# Substitutions in a minibinder against a Hymenobacter coccineus HemS/ChuX protein

The binder covers a surface of β-strands and connecting loops on the haemin-degrading HemS/ChuX domain-containing protein of Hymenobacter coccineus. All structures and effects described here are computed predictions, and none has been measured.

Target: MSRPQALRLGPPELLRRVPTAAIDGALRASAAQGLGIMLFVASRGCIQIHTGPAHQIVPTGPWLNVLDPDFNLHLKLEDVAESWVVQKPTADGVVTSLELFDARGRNLLLMFGQRKPGAPELAAWRTLVAAL

Starting binder, 69 residues: MEYKIKEVELDGEKYPAIVRIKDGEIVAAVIVTDPEKVDPDKPVTLNAVYFDNGVYIEYKNPDDKLKLN

In silico complex, binder last:
């Protein structure tokens, strides 16, 4: 069973499908308030993680980009087939992710509010994702 | 800005990673979760290129020369 199949069958109080363009709103809203975020991108046998605020959110043709001086993210929005807000109970309280999947059910991107181990999720991040 | 190779833990499993540390905090990482899937002819760095999907992260002027392979 793929993760999107599991999300569609899971408890609706923890799992909310959002528009596939929700990542654009999330990046713009986090940038507008200088909110620290965490971005997870899977590659072949690797995971890349970026932590910190993002600032310049720039569409270029089919791409949604973060074009900060040191850090770039590039996301082809048409490859996003499903987007979900997922709440996960943890030892540190509820942690909320925005999760993007392609048409084959593969994870493209995970986005969280920035947090340290042992710290609760930032209220600003919860408010942001609730409005998606 | 400090760069190092270290083990990181994901879901109870330990993996080798390159991490970028700023003011004592990890701010970027590349974690090798399945070395059999990594192209043996391409070193793993903080700049990864994804072949299978429409998303990737890059750092424009990385100071880091560290590689995992």
């Amino acid at each position: 069973m793929s993760r999107p199949q599991a999300l569609r069958l899971g408890p609706p109080e923890l799992l909310r499908r959002v528009p596939t363009a929700a990542i654009d709103g999330a990046l713009r809203a986090s940038a507008a308030q200088g909110l620290g975020i965490m971005l997870f991108v899977a590659s072949r046998g690797c995971i890349q993680i970026h932590t910190g605020p993002a600032h310049q959110i720039v569409p270029t043709g089919p791409w949604l980009n973060v074009l900060d001086p040191d850090f770039n993210l590039h996301l082809k929005l048409e490859d996003v087939a499903e987007s979900w807000v997922v709440q996960k109970p943890t030892a540190d309280g509820v942690v909320t992710s925005l999760e993007l999947f392609d048409a084959r059910g593969r994870n493209l991107l995970l986005m969280f509010g920035q947090r340290k181990p042992g710290a609760p999720e930032l209220a600003a991040w919860r408010t942001l994702v609730a409005a998606l | 800005m400090e760069y190092k190779i270290k083990e990181v833990e994901l879901d109870g499993e330990k993996y080798p990673a390159i991490v970028r540390i700023k003011d004592g905090e990890i701010v970027a990482a590349v974690i090798v979760t399945d070395p059999e899937k990594v192209d043996p002819d391409k070193p793993v760095t903080l700049n990864a290129v994804y072949f299978d999907n429409g998303v990737y992260i890059e750092y424009k002027n990385p100071d880091d020369k560290l590689k995992l392979n």

The binder's third strand and following loop pair through their backbone with target Gly45, Ile47, Ile49 and Thr51. Its fourth strand and flanking residues pair with target Asp70, Asn72, His74 and Lys76.

Each design is compared with the reference, the best binder so far, which stays unchanged unless stated. Target residues are labelled as such; all others are the binder's.

## Leucine 10 to phenylalanine, isoleucine 31 to threonine

The binder bearing Phe10 and Thr31 is predicted to engage the target far less tightly than the reference does. Phe10 adds packing on target Phe40, Ile47 and Leu110. However, the smaller, polar Thr31 gives up packing on target Ile49, and nearby Thr33 loses its hydrogen bonds to target Gly45, which may outweigh the gain.

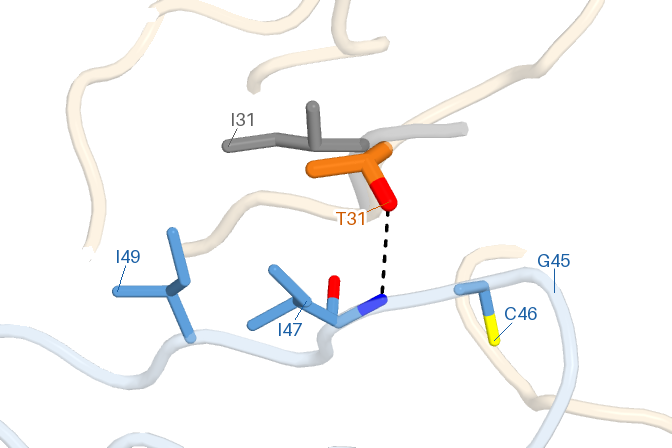
Isoleucine 31 to threonine near target Ile47 and Ile49, with the old side chain gray, the new one orange and target residues blue. These views use one predicted model apiece and draw its polar contacts as dashes; some don't hold up in repeat predictions, and the text doesn't count them.

## Leucine 10 to valine, alanine 29 to proline

Predicted affinity with Val10 and Pro29 turns out much lower, and no reliable binding position emerges. Leu10 only grazes the target, whereas Ala29 pairs with target Ile49. Proline lacks an amide hydrogen and probably disrupts that pairing.

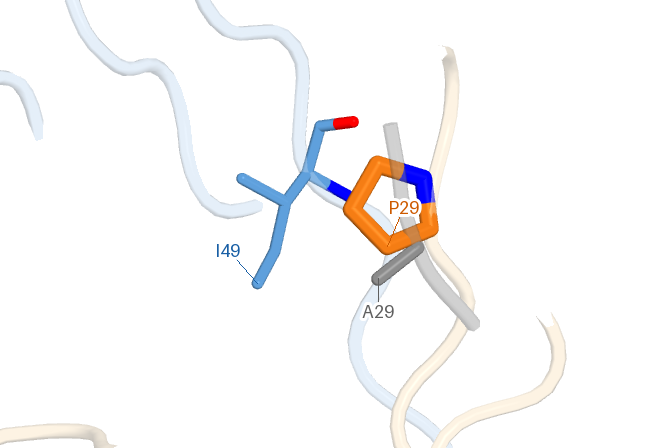
Alanine 29 to proline beside target Ile49.

## Alanine 48 to methionine, tyrosine 50 to leucine

Provided Met48 and Leu50 are present, the binder's hold is expected to tighten. Met48 reaches target Cys46 and forms a backbone hydrogen bond with target Gln48, which alanine hardly touches. Leu50 keeps tyrosine's contact with target Ser43 but trades target Gln48 for Cys46. Two flexible, nonpolar side chains plausibly suit this cysteine. Nearby, Phe51 and Asp52 gain hydrogen bonds to target Arg44 and Ser43, respectively. Both substitutions enter the reference.

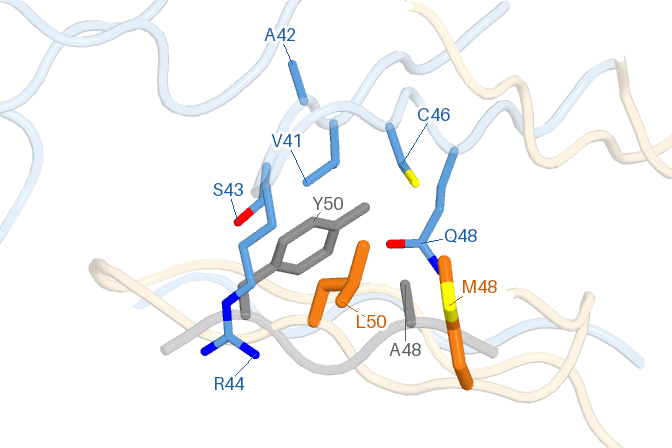
Tyrosine 50 to leucine and alanine 48 to methionine near target Ser43, Cys46 and Gln48.

## Valine 38 to aspartate, phenylalanine 51 to glutamate

If Asp38 and Glu51 are introduced, modelled binding weakens sharply. Val38's packing on target Gly45 and Phe51's on target Trp63 both disappear. Neither acid compensates with a salt bridge to the nearby target Arg44.

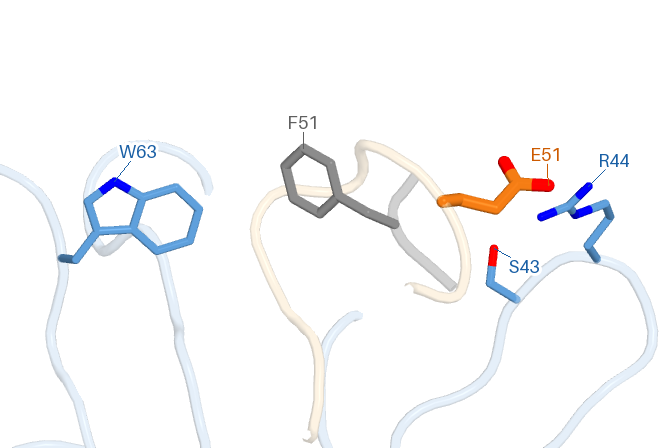
Phenylalanine 51 to glutamate near target Arg44 and Trp63.

## Aspartate 34 to proline, leucine 50 to asparagine

Prediction: Pro34 with Asn50 greatly weakens binding, leaving the binder's placement uncertain. Proline could disturb Asp34's backbone bond to target Gly45, while polar asparagine may replace leucine poorly against target Cys46.

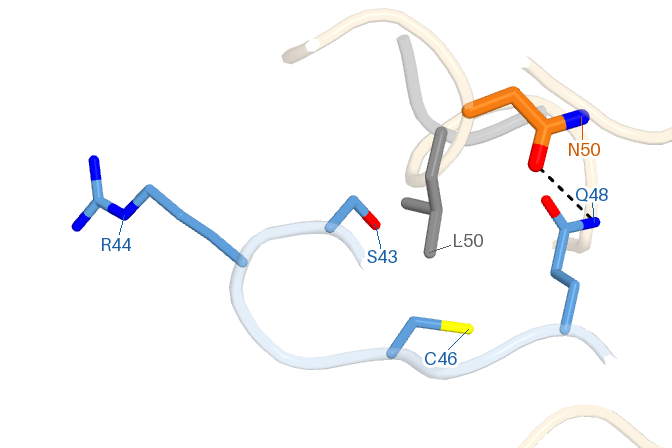
Leucine 50 to asparagine near target Ser43 and Cys46.

## Alanine 28 to leucine, aspartate 34 to glutamine

Leu28 and Gln34 may render the binder far less potent in predicted binding. Leu28 adds only glancing contacts, and Gln34 keeps the bond to target Gly45. Asp52 swaps its contacts with target Ser43 and Arg44 for a salt bridge to target Arg106, suggesting a shifted loop.

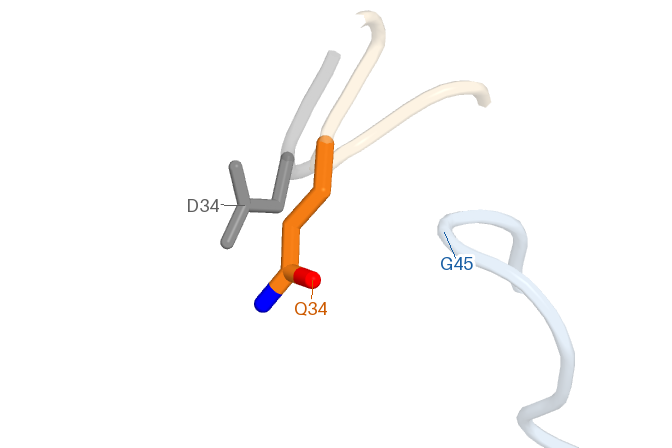
Aspartate 34 to glutamine beside target Gly45.

## Glutamate 25 to threonine, glutamate 58 to aspartate

The binder bearing Thr25 and Asp58 is modelled to engage the target about as tightly as the reference. Asp58 preserves backbone pairing with target Asn72. Thr25 forfeits the salt bridge to target Lys116, which thus seems dispensable, although new contacts at Tyr59 and Lys60 may compensate.

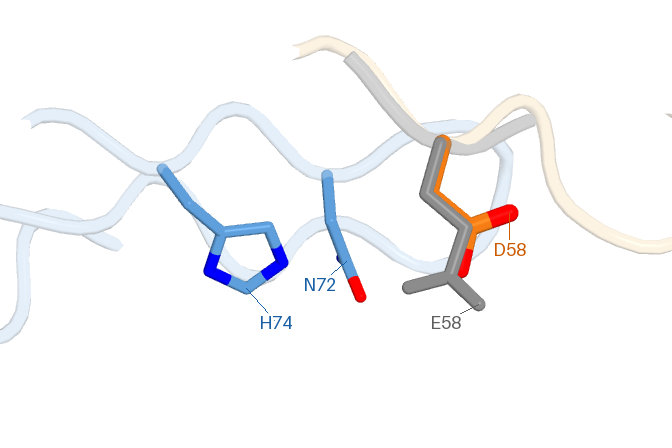
Glutamate 58 to aspartate near target Asn72 and His74.

## Asparagine 53 to leucine, tyrosine 56 to arginine

Computed affinity with Leu53 and Arg56 turns out lower. Leucine packs on target Arg106 and Leu108 but cannot keep asparagine's hydrogen bond to target Asp102. Arg56 retains target His74, yet both it and Phe51 lose target Trp63, so reduced aromatic packing may contribute.

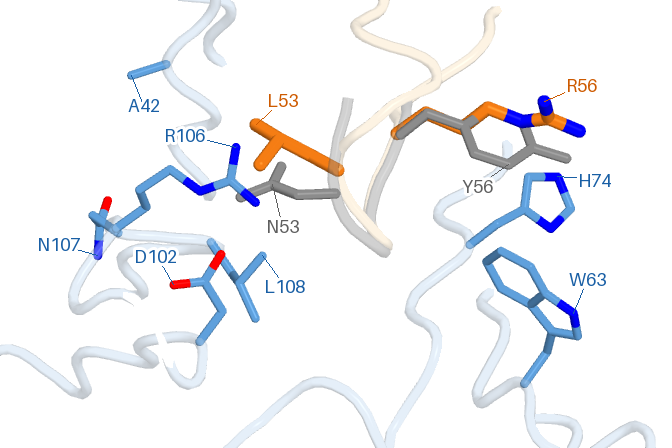
Asparagine 53 to leucine and tyrosine 56 to arginine near target Trp63, His74, Asp102 and Leu108.

## Aspartate 34 to glutamate, tyrosine 56 to glutamate

With Glu34 and Glu56 present, the predicted hold loosens greatly. Both keep their backbone bonds, and Glu34 adds packing on target Gly45. Glu56 loses target Trp63, whose broad ring probably suits tyrosine better than a carboxylate.

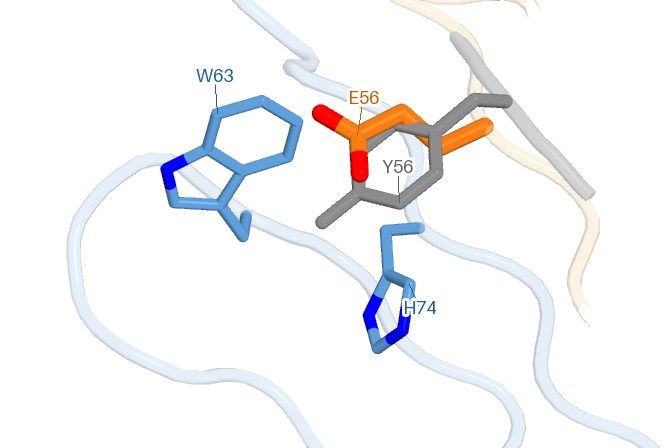
Tyrosine 56 to glutamate near target Trp63 and His74.

## Aspartate 52 to glutamate, tyrosine 56 to aspartate

If Glu52 and Asp56 are introduced, binding is expected to weaken. The longer Glu52 keeps the salt bridge to target Arg44 but loses the hydrogen bond to target Ser43. The short Asp56 no longer packs on target Trp63.

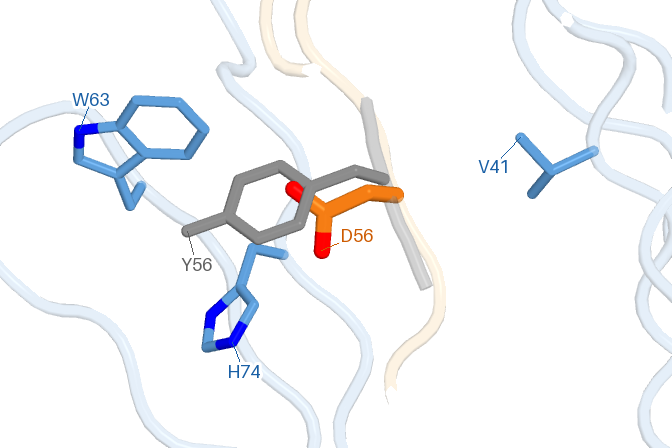
Tyrosine 56 to aspartate near target Trp63 and His74.

## Lysine 22 to asparagine, methionine 48 to arginine

Prediction: Asn22 with Arg48 weakens binding. Neither keeps a stable target contact. Lys22 only brushes target Asp70, so losing methionine's contacts with target Cys46 and Gln48 is the likelier cause.

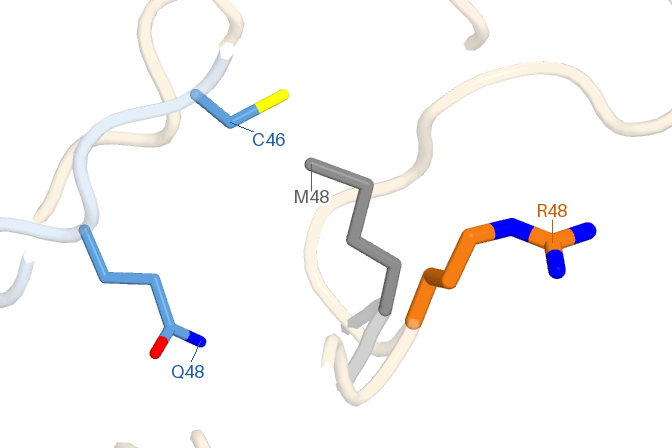
Methionine 48 to arginine near target Cys46 and Gln48.

## Threonine 33 to serine, asparagine 53 to aspartate

Ser33 and Asp53 are predicted to make the binder much less potent, with no dependable bound arrangement. Serine lacks the methyl group that may help Thr33 pack on target Ile47. Aspartate could repel target Asp102, asparagine's hydrogen-bond partner.

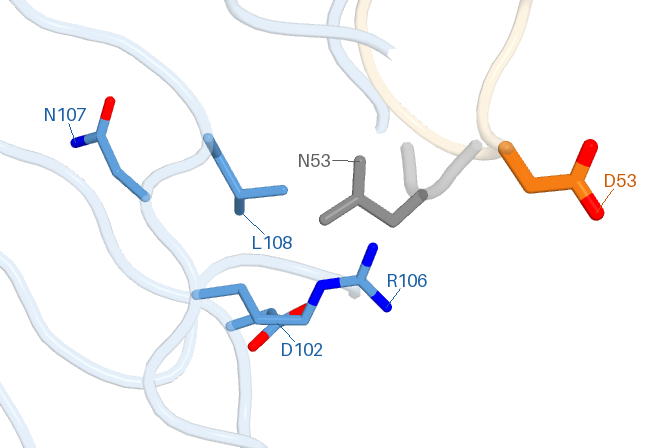
Asparagine 53 to aspartate near target Asp102 and Arg106.

## Alanine 29 to leucine, phenylalanine 51 to tryptophan

The binder bearing Leu29 and Trp51 is expected to engage the target less tightly than the reference. Leu29 keeps its pairing with target Ile49 and adds packing there. Trp51, perhaps too bulky, loses phenylalanine's contacts with target Arg44 and Trp63.

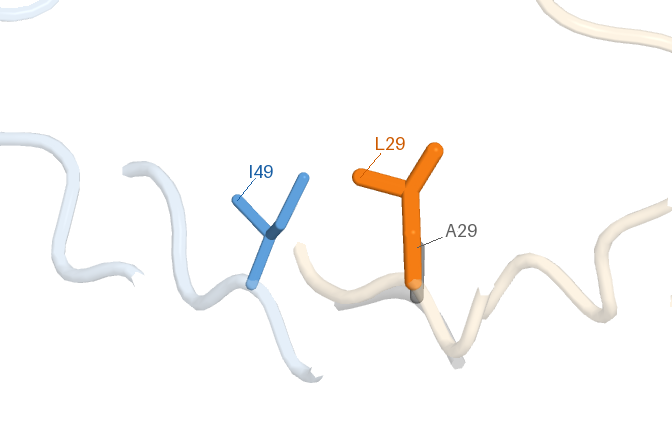
Alanine 29 to leucine beside target Ile49.

## Threonine 33 to valine, aspartate 52 to asparagine

Modelled affinity with Val33 and Asn52 turns out far lower, and the complex cannot be placed reliably. Valine removes the hydroxyl that bonds to the backbone of target Gly45, and asparagine removes the charge that pairs with target Arg44. Either loss could be responsible.

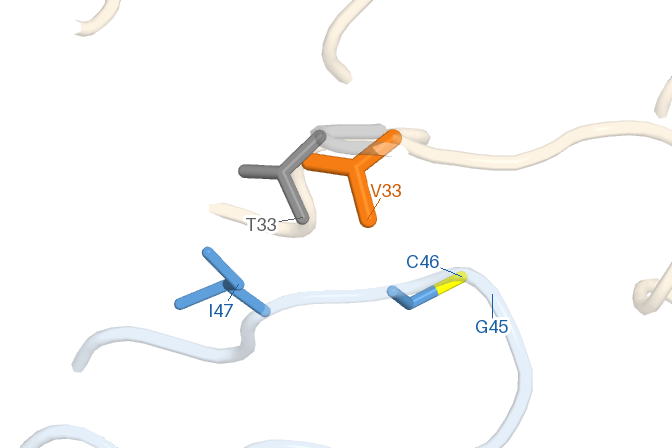
Threonine 33 to valine near target Gly45 and Ile47.

## Leucine 50 to arginine, tyrosine 56 to tryptophan

Provided Arg50 and Trp56 are present, the predicted hold loosens. Trp56 retains tyrosine's contacts with target Trp63 and His74. Arg50 leaves target Cys46 for target Ala42, and Asp52 loses its salt bridge to target Arg44, possibly because the added positive charge competes.

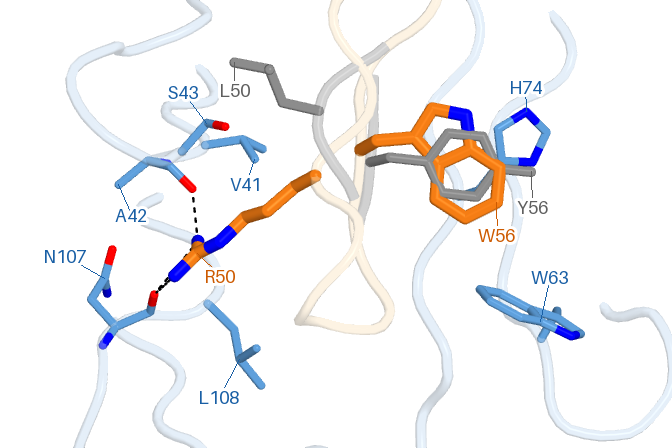
Tyrosine 56 to tryptophan and leucine 50 to arginine near target Ala42, Ser43, Trp63 and His74.

## Aspartate 52 to glutamate, lysine 60 to aspartate

If Glu52 and Asp60 are introduced, computed binding weakens. Glu52 again loses target Ser43. Asp60 gives up lysine's packing on target Pro69 and its backbone bond to target Asp70, and sets like charges side by side.

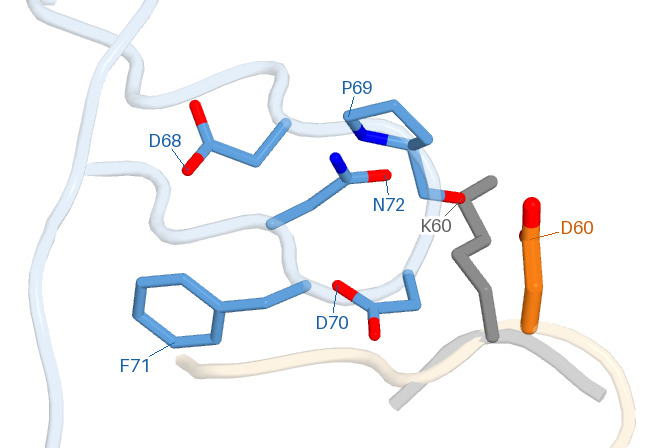
Lysine 60 to aspartate near target Pro69 and Asp70.

## Tyrosine 56 to glutamate, lysine 60 to arginine

Prediction: Glu56 with Arg60 greatly weakens binding. Glu56 again loses target Trp63. Arg60 packs on target Asp70 and Asn72 but drops the backbone bond to the former, so positive charge alone does not preserve that pairing.

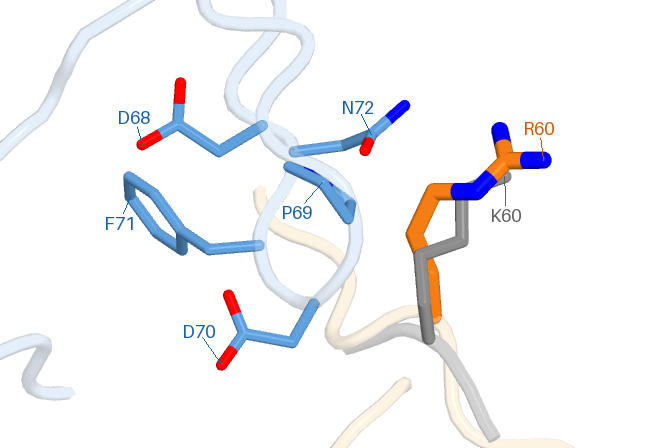
Lysine 60 to arginine near target Asp70 and Asn72.

## Valine 27 to threonine, tyrosine 59 to glutamine

Thr27 and Gln59 may render the binder more potent in predicted binding. Threonine, β-branched like valine, keeps the pairing with target Thr51. Gln59 gives up tyrosine's hydrogen bond to target Ile49 and packing on target Phe71, while Lys37 gains packing on target Arg44. These contacts do not readily explain the improvement. Both substitutions enter the reference.

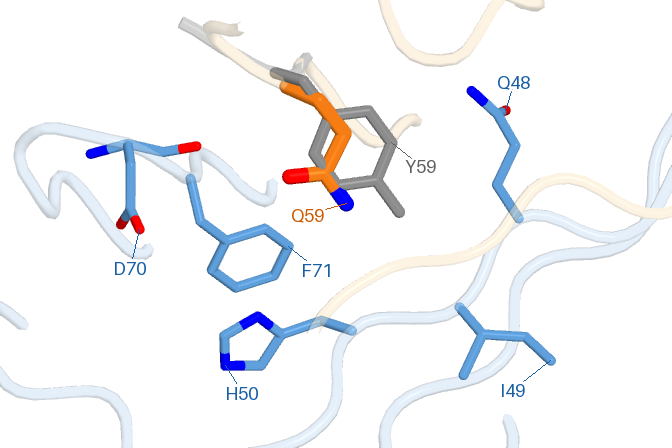
Tyrosine 59 to glutamine near target Ile49, His50 and Phe71.

## Aspartate 52 to proline, glutamine 59 to glutamate

The binder bearing Pro52 and Glu59 is predicted to engage the target less tightly than the reference. Glu59 gains a hydrogen bond to target His50. Pro52, however, loses the salt bridge to target Arg44, and its neighbours Phe51 and Asn53 lose target Trp63 and Asp102, respectively, suggesting a distorted loop.

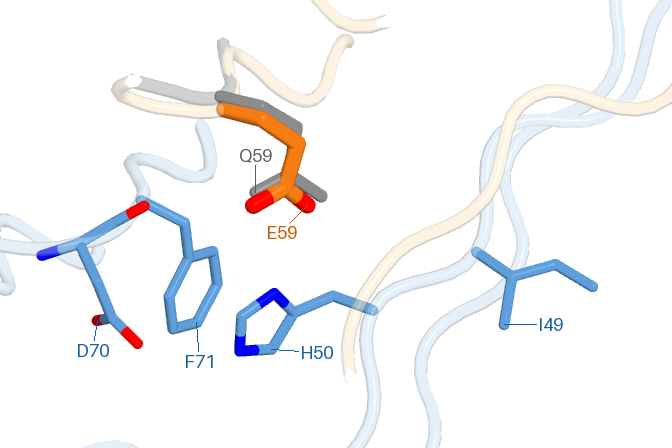
Glutamine 59 to glutamate near target His50.

## The final design and what the target favors

The best design carries Thr27, Met48, Leu50 and Gln59. It is predicted to bind better than the starting binder, with a confidently modelled interface.

Final binder: MEYKIKEVELDGEKYPAIVRIKDGEITAAVIVTDPEKVDPDKPVTLNMVLFDNGVYIEQKNPDDKLKLN

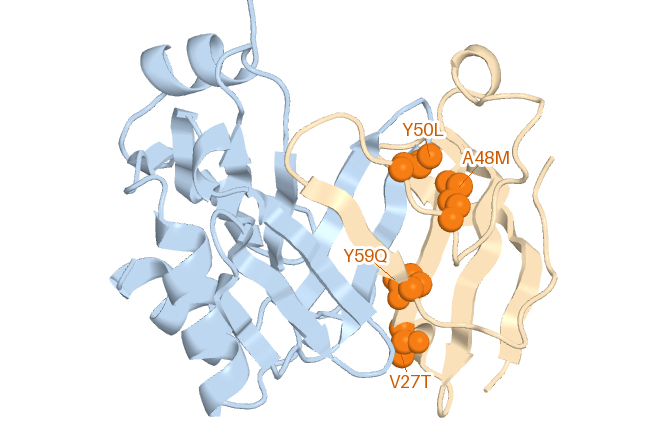
The final complex, with the target pale blue, the binder pale orange and side chains that differ from the start as orange spheres.

Because substitutions come in pairs, preferences at single positions are inferences. The predictions favor intact backbone pairing on both sides of the site: binder positions 27 to 34 with target Gly45 to Thr51, and positions 54 to 60 with target Asp70 to Lys76.

Between these, they favor nonpolar side chains: Ile31 on target Ile49, Met48 and Leu50 on target Cys46, and Val55 and Ile57 on target Val41. Phe51 and Tyr56 supply aromatic packing on target Trp63. The favored polar residues are Thr33 at target Gly45, Asp52 at target Arg44, Asn53 at target Asp102 and Lys60 at target Asp70.

The predictions disfavor designs with proline at 29, 34 or 52, charged residues at 38, 48, 50, 51 or 56, or acids facing the target's aspartates. Even conservative replacements at 33, 52 and 60 appear only in designs predicted to bind more weakly.